The target is ADP-ribosylation factor GTPase-activating protein 1, from a bony vertebrate. The site is a stretch of helix together with nearby loops, and the binder is a 122-residue nanobody.

Target sequence: MASPRTRRVLKEVRTQDENNLCFECGAFNPQWVSVTYGIWICLECSGKHRGLGVHLSFVRSVTMDKWKDIELEKMKAGGNGKFRLFLEIQDDYDPSWSLQEKYNSRAAALFRDKVRWYICRVKKSI

Starting nanobody: EVQLVESGGGLVQPGGSLRLSCAASGFTFNTIGEGWFRQAPGQEREFVAWIRVAGDVTYYSDSAKGRFTISRDNAKNTVYLQMNSLKPEDTGVYFCAKKAPDPARGKFIRSWGQGTQVTVSS

Predicted structure:
């Protein structure tokens, strides 16, 4: 079960960056995330993300999982709007990508690195 | 094919304003996103502003937030960049970009204009 602090942080993050609609299908009020990109996804799309493998997408339930602080920081670093923008402006971006094509793309790999770099910078703060 | 023509660049003093325009022709009715990038001499082209056509959602780089505004005029197939409070570091060539389908290839491509020079100097 997510802690009260975790629930408060995620409630705030959900109000930002287009996070109130499933990143993949637009379903309202997603209850799952991919921590890897900081994106919010519905139950059905979360199942598809699990099929990608944890190296491409690490799925969490907003309410049912225990959260680590680093996972919360990844949710702040990423986001539905941020990731959508990042993809849309990349040279290789194709809106007709299958889920497999999208998450195996160079664009997705670059965004994973961007989130990791944010986390490294936060850890180095005094 | 999409042809993009930027205009509105020029020389302006720090703190001044410019409005860039990007007129598009060709396959503009299927555009999914469009926006602006800039390039200073010896630098890589960098993101400035983007608008997703569905829902008119706007995005800005950190340097553009609060100073620049992107907008569209659907009737004229034109995208604008209103630049206020200009600084010397905004100097560069500003390129318009549009993401749209390429009917010949059955996929989306990103098209570029030729650029318009913006110089911010006293």
């Amino acid at each position: 079960m997510a802690s009260p602090r975790t629930r408060r942080v995620l409630k705030e993050v959900r109000t930002q960056d287009e996070n109130n609609l499933c990143f993949e299908c637009g379903a309202f009020n997603p209850q799952w995330v991919s921590v890897t990109y900081g994106i919010w996804i519905c139950l059905e799309c979360s199942g598809k993300h699990r099929g990608l493998g944890v190296h491409l997408s690490f799925v969490r339930s907003v309410t049912m999982d225990k959260w680590k602080d680093i996972e919360l920081e990844k949710m702040k670093a990423g986001g539905n709007g941020k990731f959508r923008l990042f993809l849309e402006i990349q040279d290789d971006y194709d809106p007709s990508w299958s889920l497999q094509e999208k998450y195996n793309s160079r664009a997705a790999a670059l965004f994973r690195d961007k989130v990791r770099w944010y986390i490294c910078r936060v850890k180095k703060s005094i | 094919e999409v042809q993009l023509v930027e205009s509105g660049g020029g020389l302006v003093q720090p703190g001044g304003s410019l409005r860039l325009s990007c007129a598009a022709s060709g396959f503009t009715f299927n555009t999914i996103g469009e926006g602006w990038f800039r390039q200073a001499p010896g630098q890589e082209r960098e993101f400035v502003a983007w608008i997703r056509v569905a829902g008119d959602v706007t995005y800005y780089s950190d340097s553009a937030k609060g100073r620049f505004t992107i907008s569209r005029d659907n009737a004229k197939n034109t995208v604008y960049l209103q630049m206020n409070s200009l600084k010397p570091e905004d100097t560069g060539v500003y390129f318009c970009a549009k993401k749209a389908p390429d009917p010949a290839r059955g996929k989306f491509i990103r098209s570029w204009g030729q650029g318009t020079q913006v110089t911010v100097s006293s």

Numbering runs sequentially along each chain, without an antibody scheme. The target's helix presents G81, R84, L85, E88 and I89, while its loops supply E18, Q90, D91, Y93 and P95. All structures and binding changes here are computed, and none is measured in the lab. Each step alters the current lead, the best design so far.

## Step 1: I32K and R52K

Problem: Are I32K in CDR1 and R52K in CDR2 bad news for binding?

Solution: Yes, predicted binding suffers. In the current lead, I32 rests against target P95, while R52 forms salt bridges with target E18 and E88. The variant cannot be placed reliably, and neither substitution can be blamed alone.

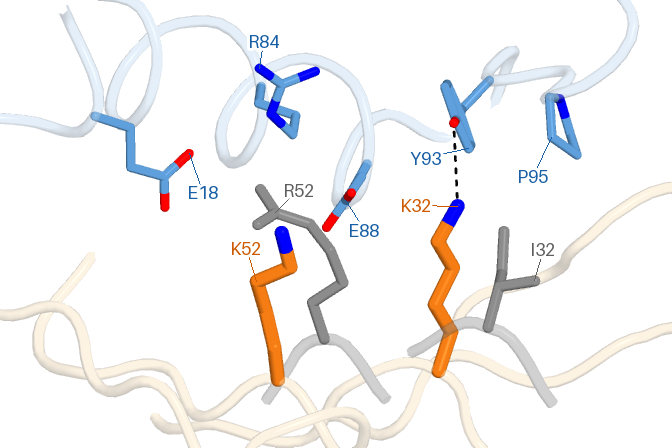
I32K and R52K near target E18, R84, E88, Y93 and P95, with old side chains gray, new ones orange and target residues blue. Dashes in these pictures mark polar contacts in a single prediction; the text counts only contacts that most of the models share.

## Step 2: A54V and F108G

Problem: Does combining A54V in CDR2 with F108G in CDR3 raise, lower or preserve binding?

Solution: It lowers predicted binding, leaving the pose uncertain. Binder A54 has no steady partner, whereas F108 lies against target P95. Losing that ring is a plausible cause, although the pair is not separated.

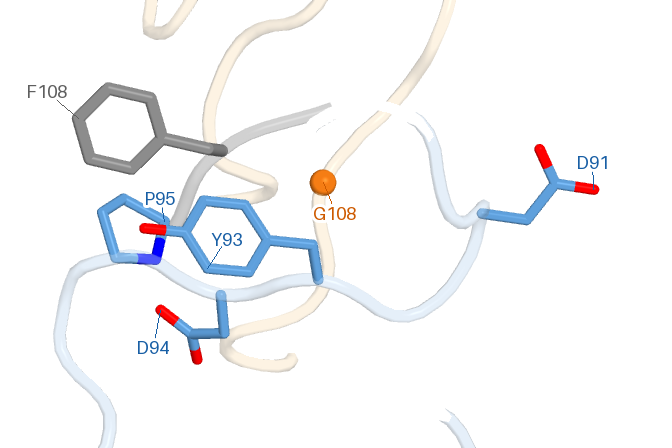
F108G beside target D91, Y93, D94 and P95.

## Step 3: V57T

Problem: Is the V57T version a better binder than the current lead?

Solution: No, it is predicted to be poorer. V57 in CDR2 only grazes target E18. Threonine is similar in size but swaps a methyl for a hydroxyl, and no dependable pose emerges. So faint a contact does not explain the loss.

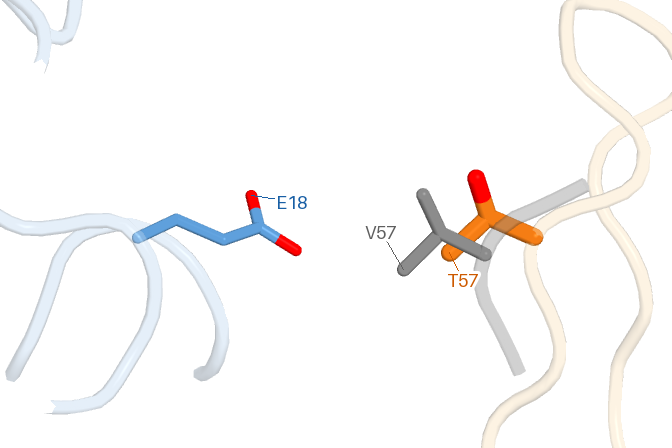
V57T beside target E18.

## Step 4: V57S

Problem: Does V57S spell trouble for binding?

Solution: Yes, modelled binding suffers, again without a trustworthy pose. Serine and threonine are both more polar than valine, so hydrophobic character may matter here beyond the light touch on target E18.

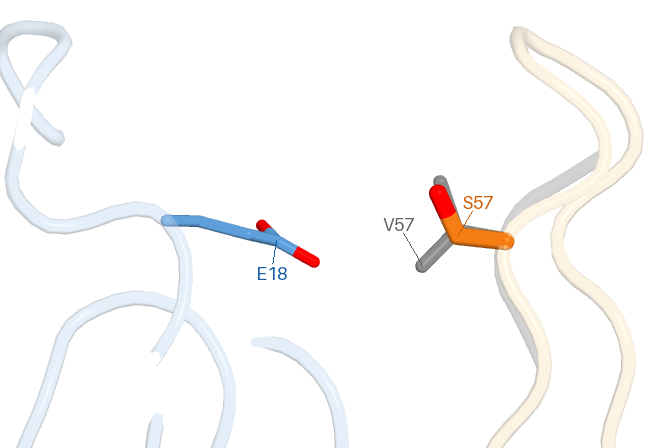
V57S laid onto the earlier design's pose, with target E18.

## Step 5: V53A

Problem: Indicate whether V53A raises, lowers or preserves binding.

Solution: It raises predicted binding, and V53A joins the current lead. Neither valine nor alanine at this CDR2 position touches the target consistently, so direct contacts give no explanation. The smaller side chain may let the loop settle more comfortably.

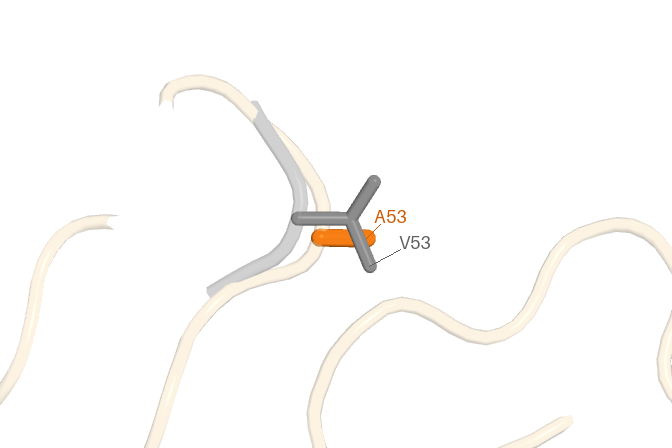
V53A, with no target residue close enough to draw.

## Step 6: F108N

Problem: Does F108N make a better binder than the current lead?

Solution: No, it is expected to make a poorer one, and its placement is uncertain. Aromatic rings stack well against proline, and a small polar amide probably covers target P95 less effectively than phenylalanine does.

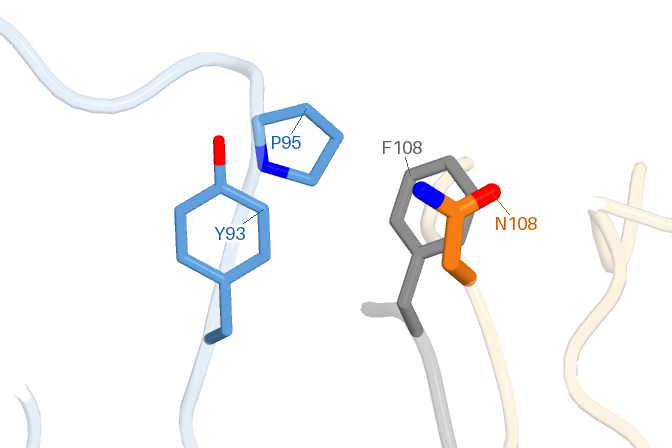
F108N near target Y93 and P95.

## Step 7: F108G and R110D

Problem: Are F108G and R110D, both in CDR3, bad news together?

Solution: Yes, predicted binding suffers badly, with no reliable pose. Glycine removes the ring on target P95. Aspartate replaces an arginine that hydrogen-bonds to the target's I89 backbone and pairs with its D91, so charge repulsion may add to the damage. Each substitution's share is unknown.

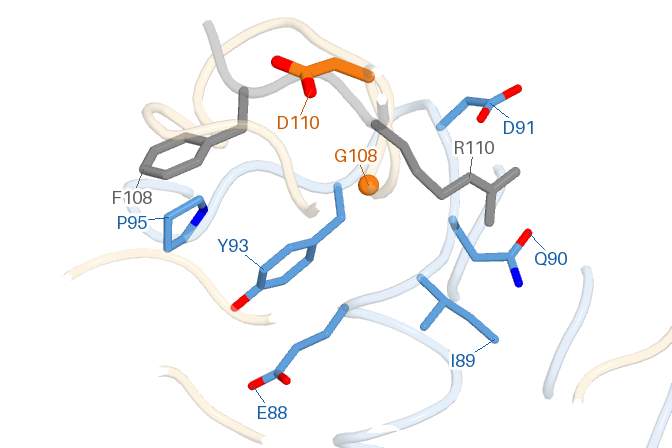
F108G and R110D laid onto the earlier pose, with target E88, I89, Q90, D91, Y93 and P95.

## Step 8: K99L

Problem: Does K99L in CDR3 raise, lower or preserve binding?

Solution: It raises computed binding and is carried forward. Lysine touches target Y93 and hydrogen-bonds to the backbone of Q90 and D91. Leucine gives up those bonds and nestles against both Y93 and P95, suggesting that this patch suits a nonpolar side chain.

Binder R110 also rearranges. It loses its salt bridge to target D91 and its bond to the I89 backbone, instead lying against I89 and bonding to the backbone of E88 and Q90. Binder I32 loses contact with target Y93.

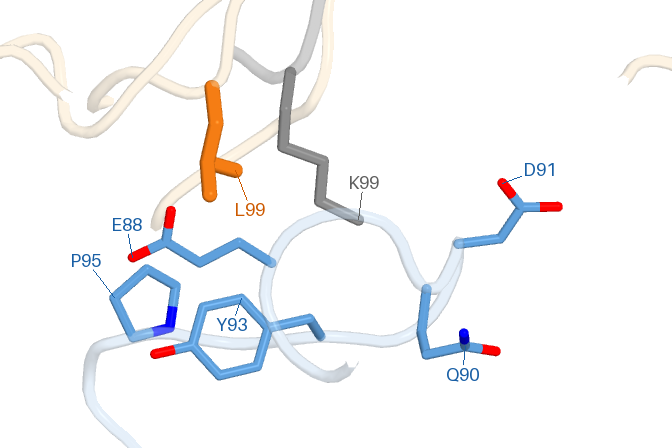
K99L among target E88, Q90, D91, Y93 and P95.

## Step 9: A100T

Problem: Is the A100T version an improvement on the current lead?

Solution: No, it is predicted to be a far poorer binder, with no clear placement. A100 in CDR3 has no lasting target contact, so the contacts leave this unexplained. A branched side chain might disturb the loop beside binder L99.

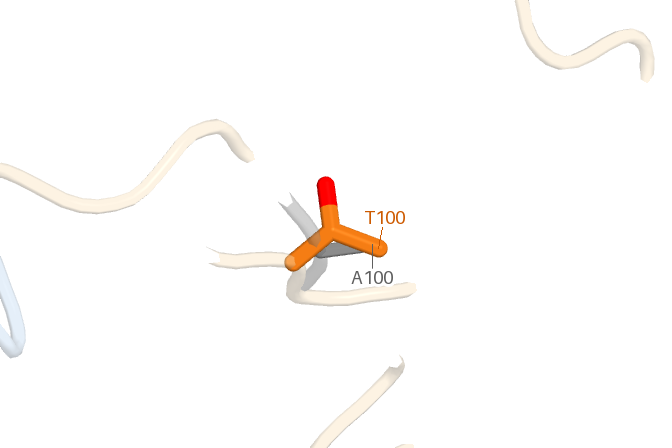
A100T laid onto the earlier pose, with no target residue near enough to draw.

## Step 10: R110A

Problem: Is R110A bad news for binding?

Solution: Yes, predicted binding falls sharply and the pose becomes doubtful. Binder R110 donates hydrogen bonds to the backbone of target E88 and Q90 and leans on I89. Alanine's methyl has neither the donors nor the reach, which likely explains the loss.

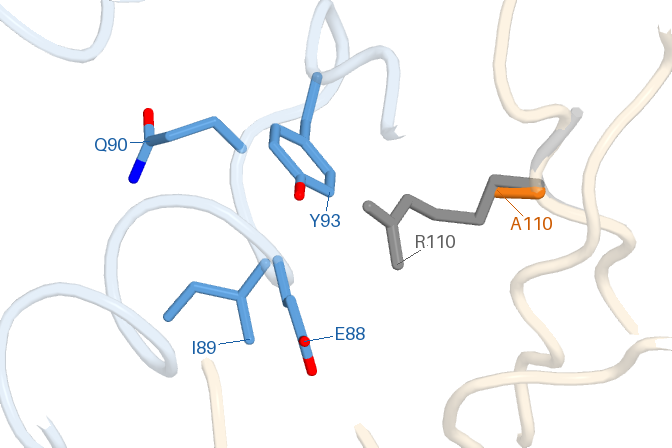
R110A laid onto the earlier pose, with target E88, I89, Q90 and Y93.

## Step 11: Y59H

Problem: Indicate whether Y59H in CDR2 raises, lowers or preserves binding.

Solution: It greatly lowers modelled binding, and no convincing pose remains. Tyrosine hydrogen-bonds to target E18 while covering G81 and L85 on the helix. Histidine is shorter and more polar, and probably cannot do both jobs.

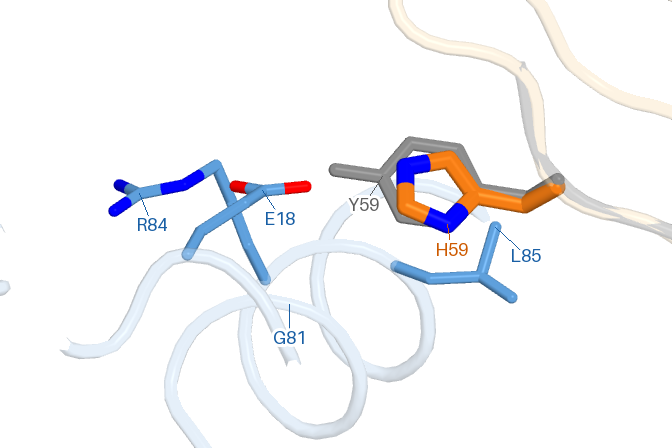
Y59H laid onto the earlier pose, with target E18, G81, R84 and L85.

## Step 12: F108K

Problem: Does the F108K version bind better than the current lead?

Solution: No, it is predicted to bind less well. Lysine still touches target P95, but a flexible chain is probably a poor stand-in for a flat ring. Elsewhere, binder W50 and L99 gain contact with target E88, and binder R52 shifts its packing from E88 to L85. Binder I32 and F47 lose their contacts with target P95 and L85, respectively.

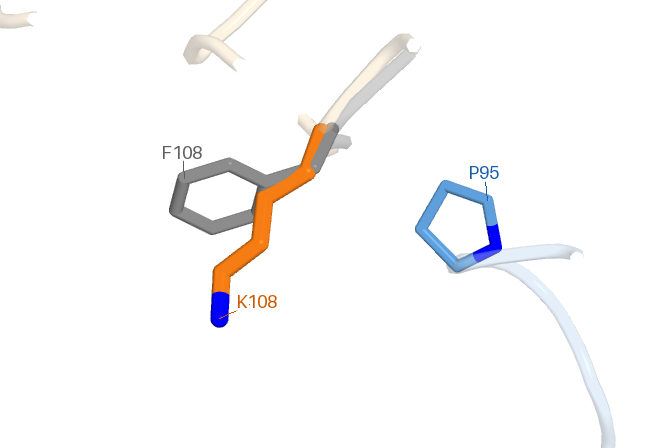
F108K beside target P95, with the old binder laid onto the new pose.

## Step 13: F108S

Problem: Does F108S hurt binding?

Solution: Yes, computed binding suffers. Serine keeps the contact with target P95 but offers much less surface. Together with asparagine and lysine, it suggests that this position benefits from a broad nonpolar face.

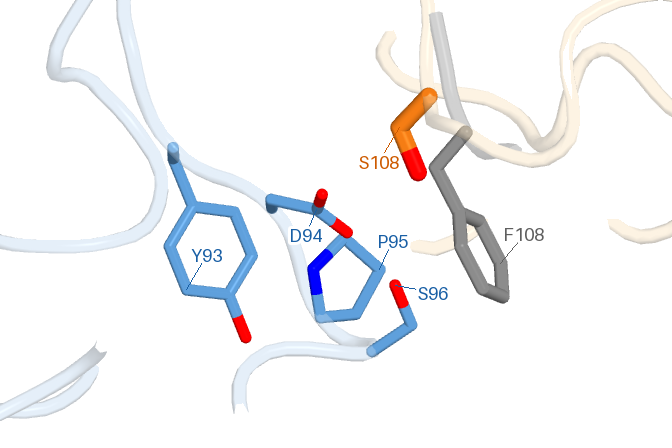
F108S near target Y93, D94, P95 and S96.

## Step 14: R110L

Problem: Does R110L raise, lower or preserve binding?

Solution: It lowers predicted binding steeply, leaving the pose unresolved. Leucine could in principle lie against target I89, but its side chain cannot bond to the backbone of E88 and Q90. As with alanine, the missing polar tip of arginine seems to matter.

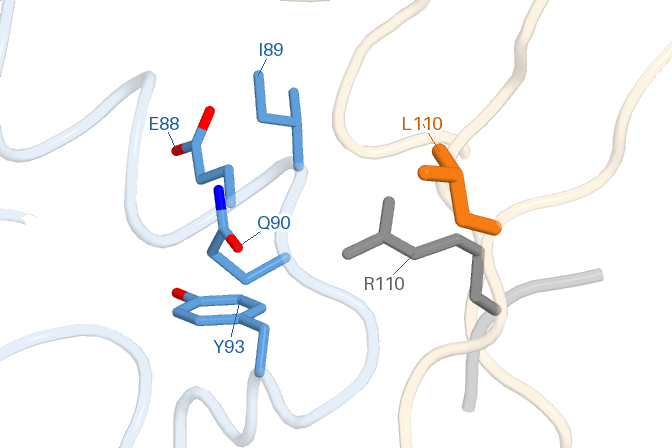
R110L near target E88, I89, Q90 and Y93.

## Step 15: R52Q

Problem: Is the R52Q version a better binder than the current lead?

Solution: No, it is modelled as poorer. Arginine lies against target R84 and E88, forming a salt bridge with E88 despite the like charge of R84 nearby. With glutamine the nanobody takes a different pose, in which Q52 hydrogen-bonds to target D17 and touches D17 and E18. These contacts apparently do not make up for the old ones.

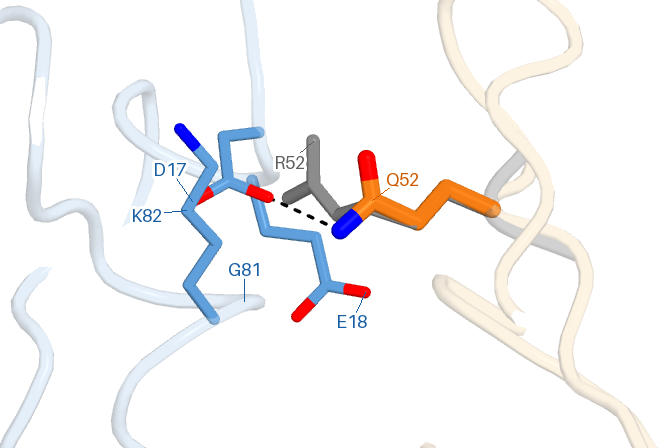
R52Q near target D17, E18, G81 and K82, with the old binder laid onto the new pose.

## Step 16: R52I

Problem: Is R52I bad news for binding?

Solution: Yes, predicted binding suffers severely, with no credible placement. Like glutamine, isoleucine lacks the charge to pair with target E88. Its side chain also cannot form alternative hydrogen bonds, which may be why it fares worse.

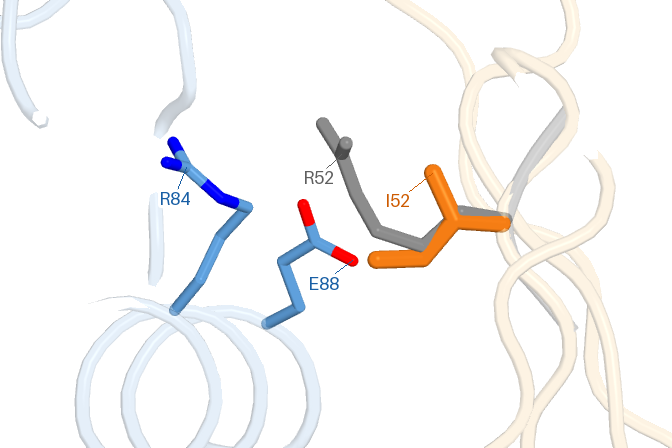
R52I laid onto the earlier pose, with target R84 and E88.

## Step 17: D56G and P101Y

Problem: Indicate whether D56G in CDR2 together with P101Y in CDR3 raises, lowers or preserves binding.

Solution: The pair raises predicted binding, and both enter the current lead. Neither position holds a steady target contact before or after, but binder I32 and W50 now press against target E88. Altered loop shape or flexibility could be responsible, and neither substitution can take the credit alone.

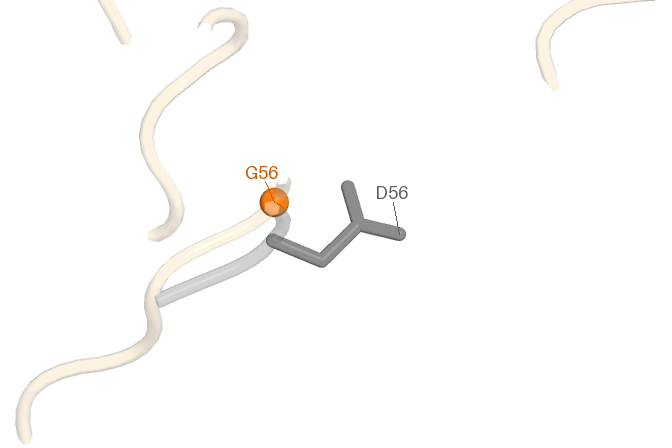
D56G, with no target residue close enough to show.

## Step 18: Y59P

Problem: Does Y59P give a better binder than the current lead?

Solution: No, it is predicted to give a poorer one. Proline retains contact with target L85 but loses G81 and E18, including the hydrogen bond. Binder V57 picks up E18, while binder I32 loses target E88 and binder W50 loses both its L85 contact and its bond to E88. As with histidine, tyrosine's reach seems hard to replace.

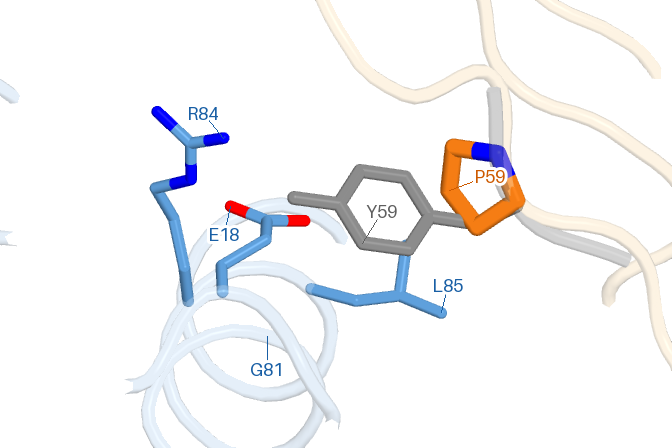
Y59P near target E18, G81, R84 and L85.

## What the target wants

The best design overall carries V53A, D56G, K99L and P101Y. It ranks far above the start in predicted binding, and its interface is modelled with moderate confidence.

Final nanobody: EVQLVESGGGLVQPGGSLRLSCAASGFTFNTIGEGWFRQAPGQEREFVAWIRAAGGVTYYSDSAKGRFTISRDNAKNTVYLQMNSLKPEDTGVYFCAKLAYDPARGKFIRSWGQGTQVTVSS

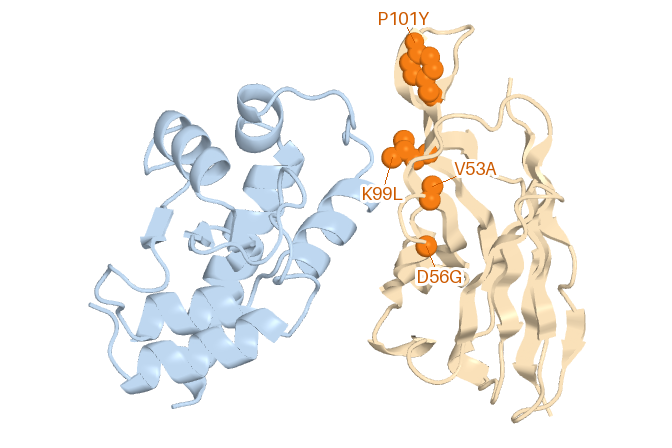
The whole final complex, with the target pale blue, the binder pale orange and side chains that differ from the start as orange spheres.

The predictions favor aromatic cover for the target's helix. Binder F37 meets target I89, and binder F47 and W50 meet L85 and I89, with W50 also hydrogen-bonding to E88, although no step varies these binder positions. Around target P95, the favored side chains are nonpolar: leucine at binder position 99, which also reaches target Y93, and phenylalanine at 108. Binder I32 sits there too but is never changed alone.

For polar contacts, the predictions favor long side chains on the binder: arginine at 52 to pair with target E88, tyrosine at 59 to span target E18 and the helix, and arginine at 110 to bond to the target's backbone. Away from direct contact, they favor alanine at 53 and the combination of G56 with Y101.

They disfavor small, aliphatic or acidic replacements for binder R110, removing the charge of R52, shortening Y59 and losing the ring of F108. They also disfavor serine or threonine at 57 and threonine at 100, so a position with little target contact is not necessarily free to change.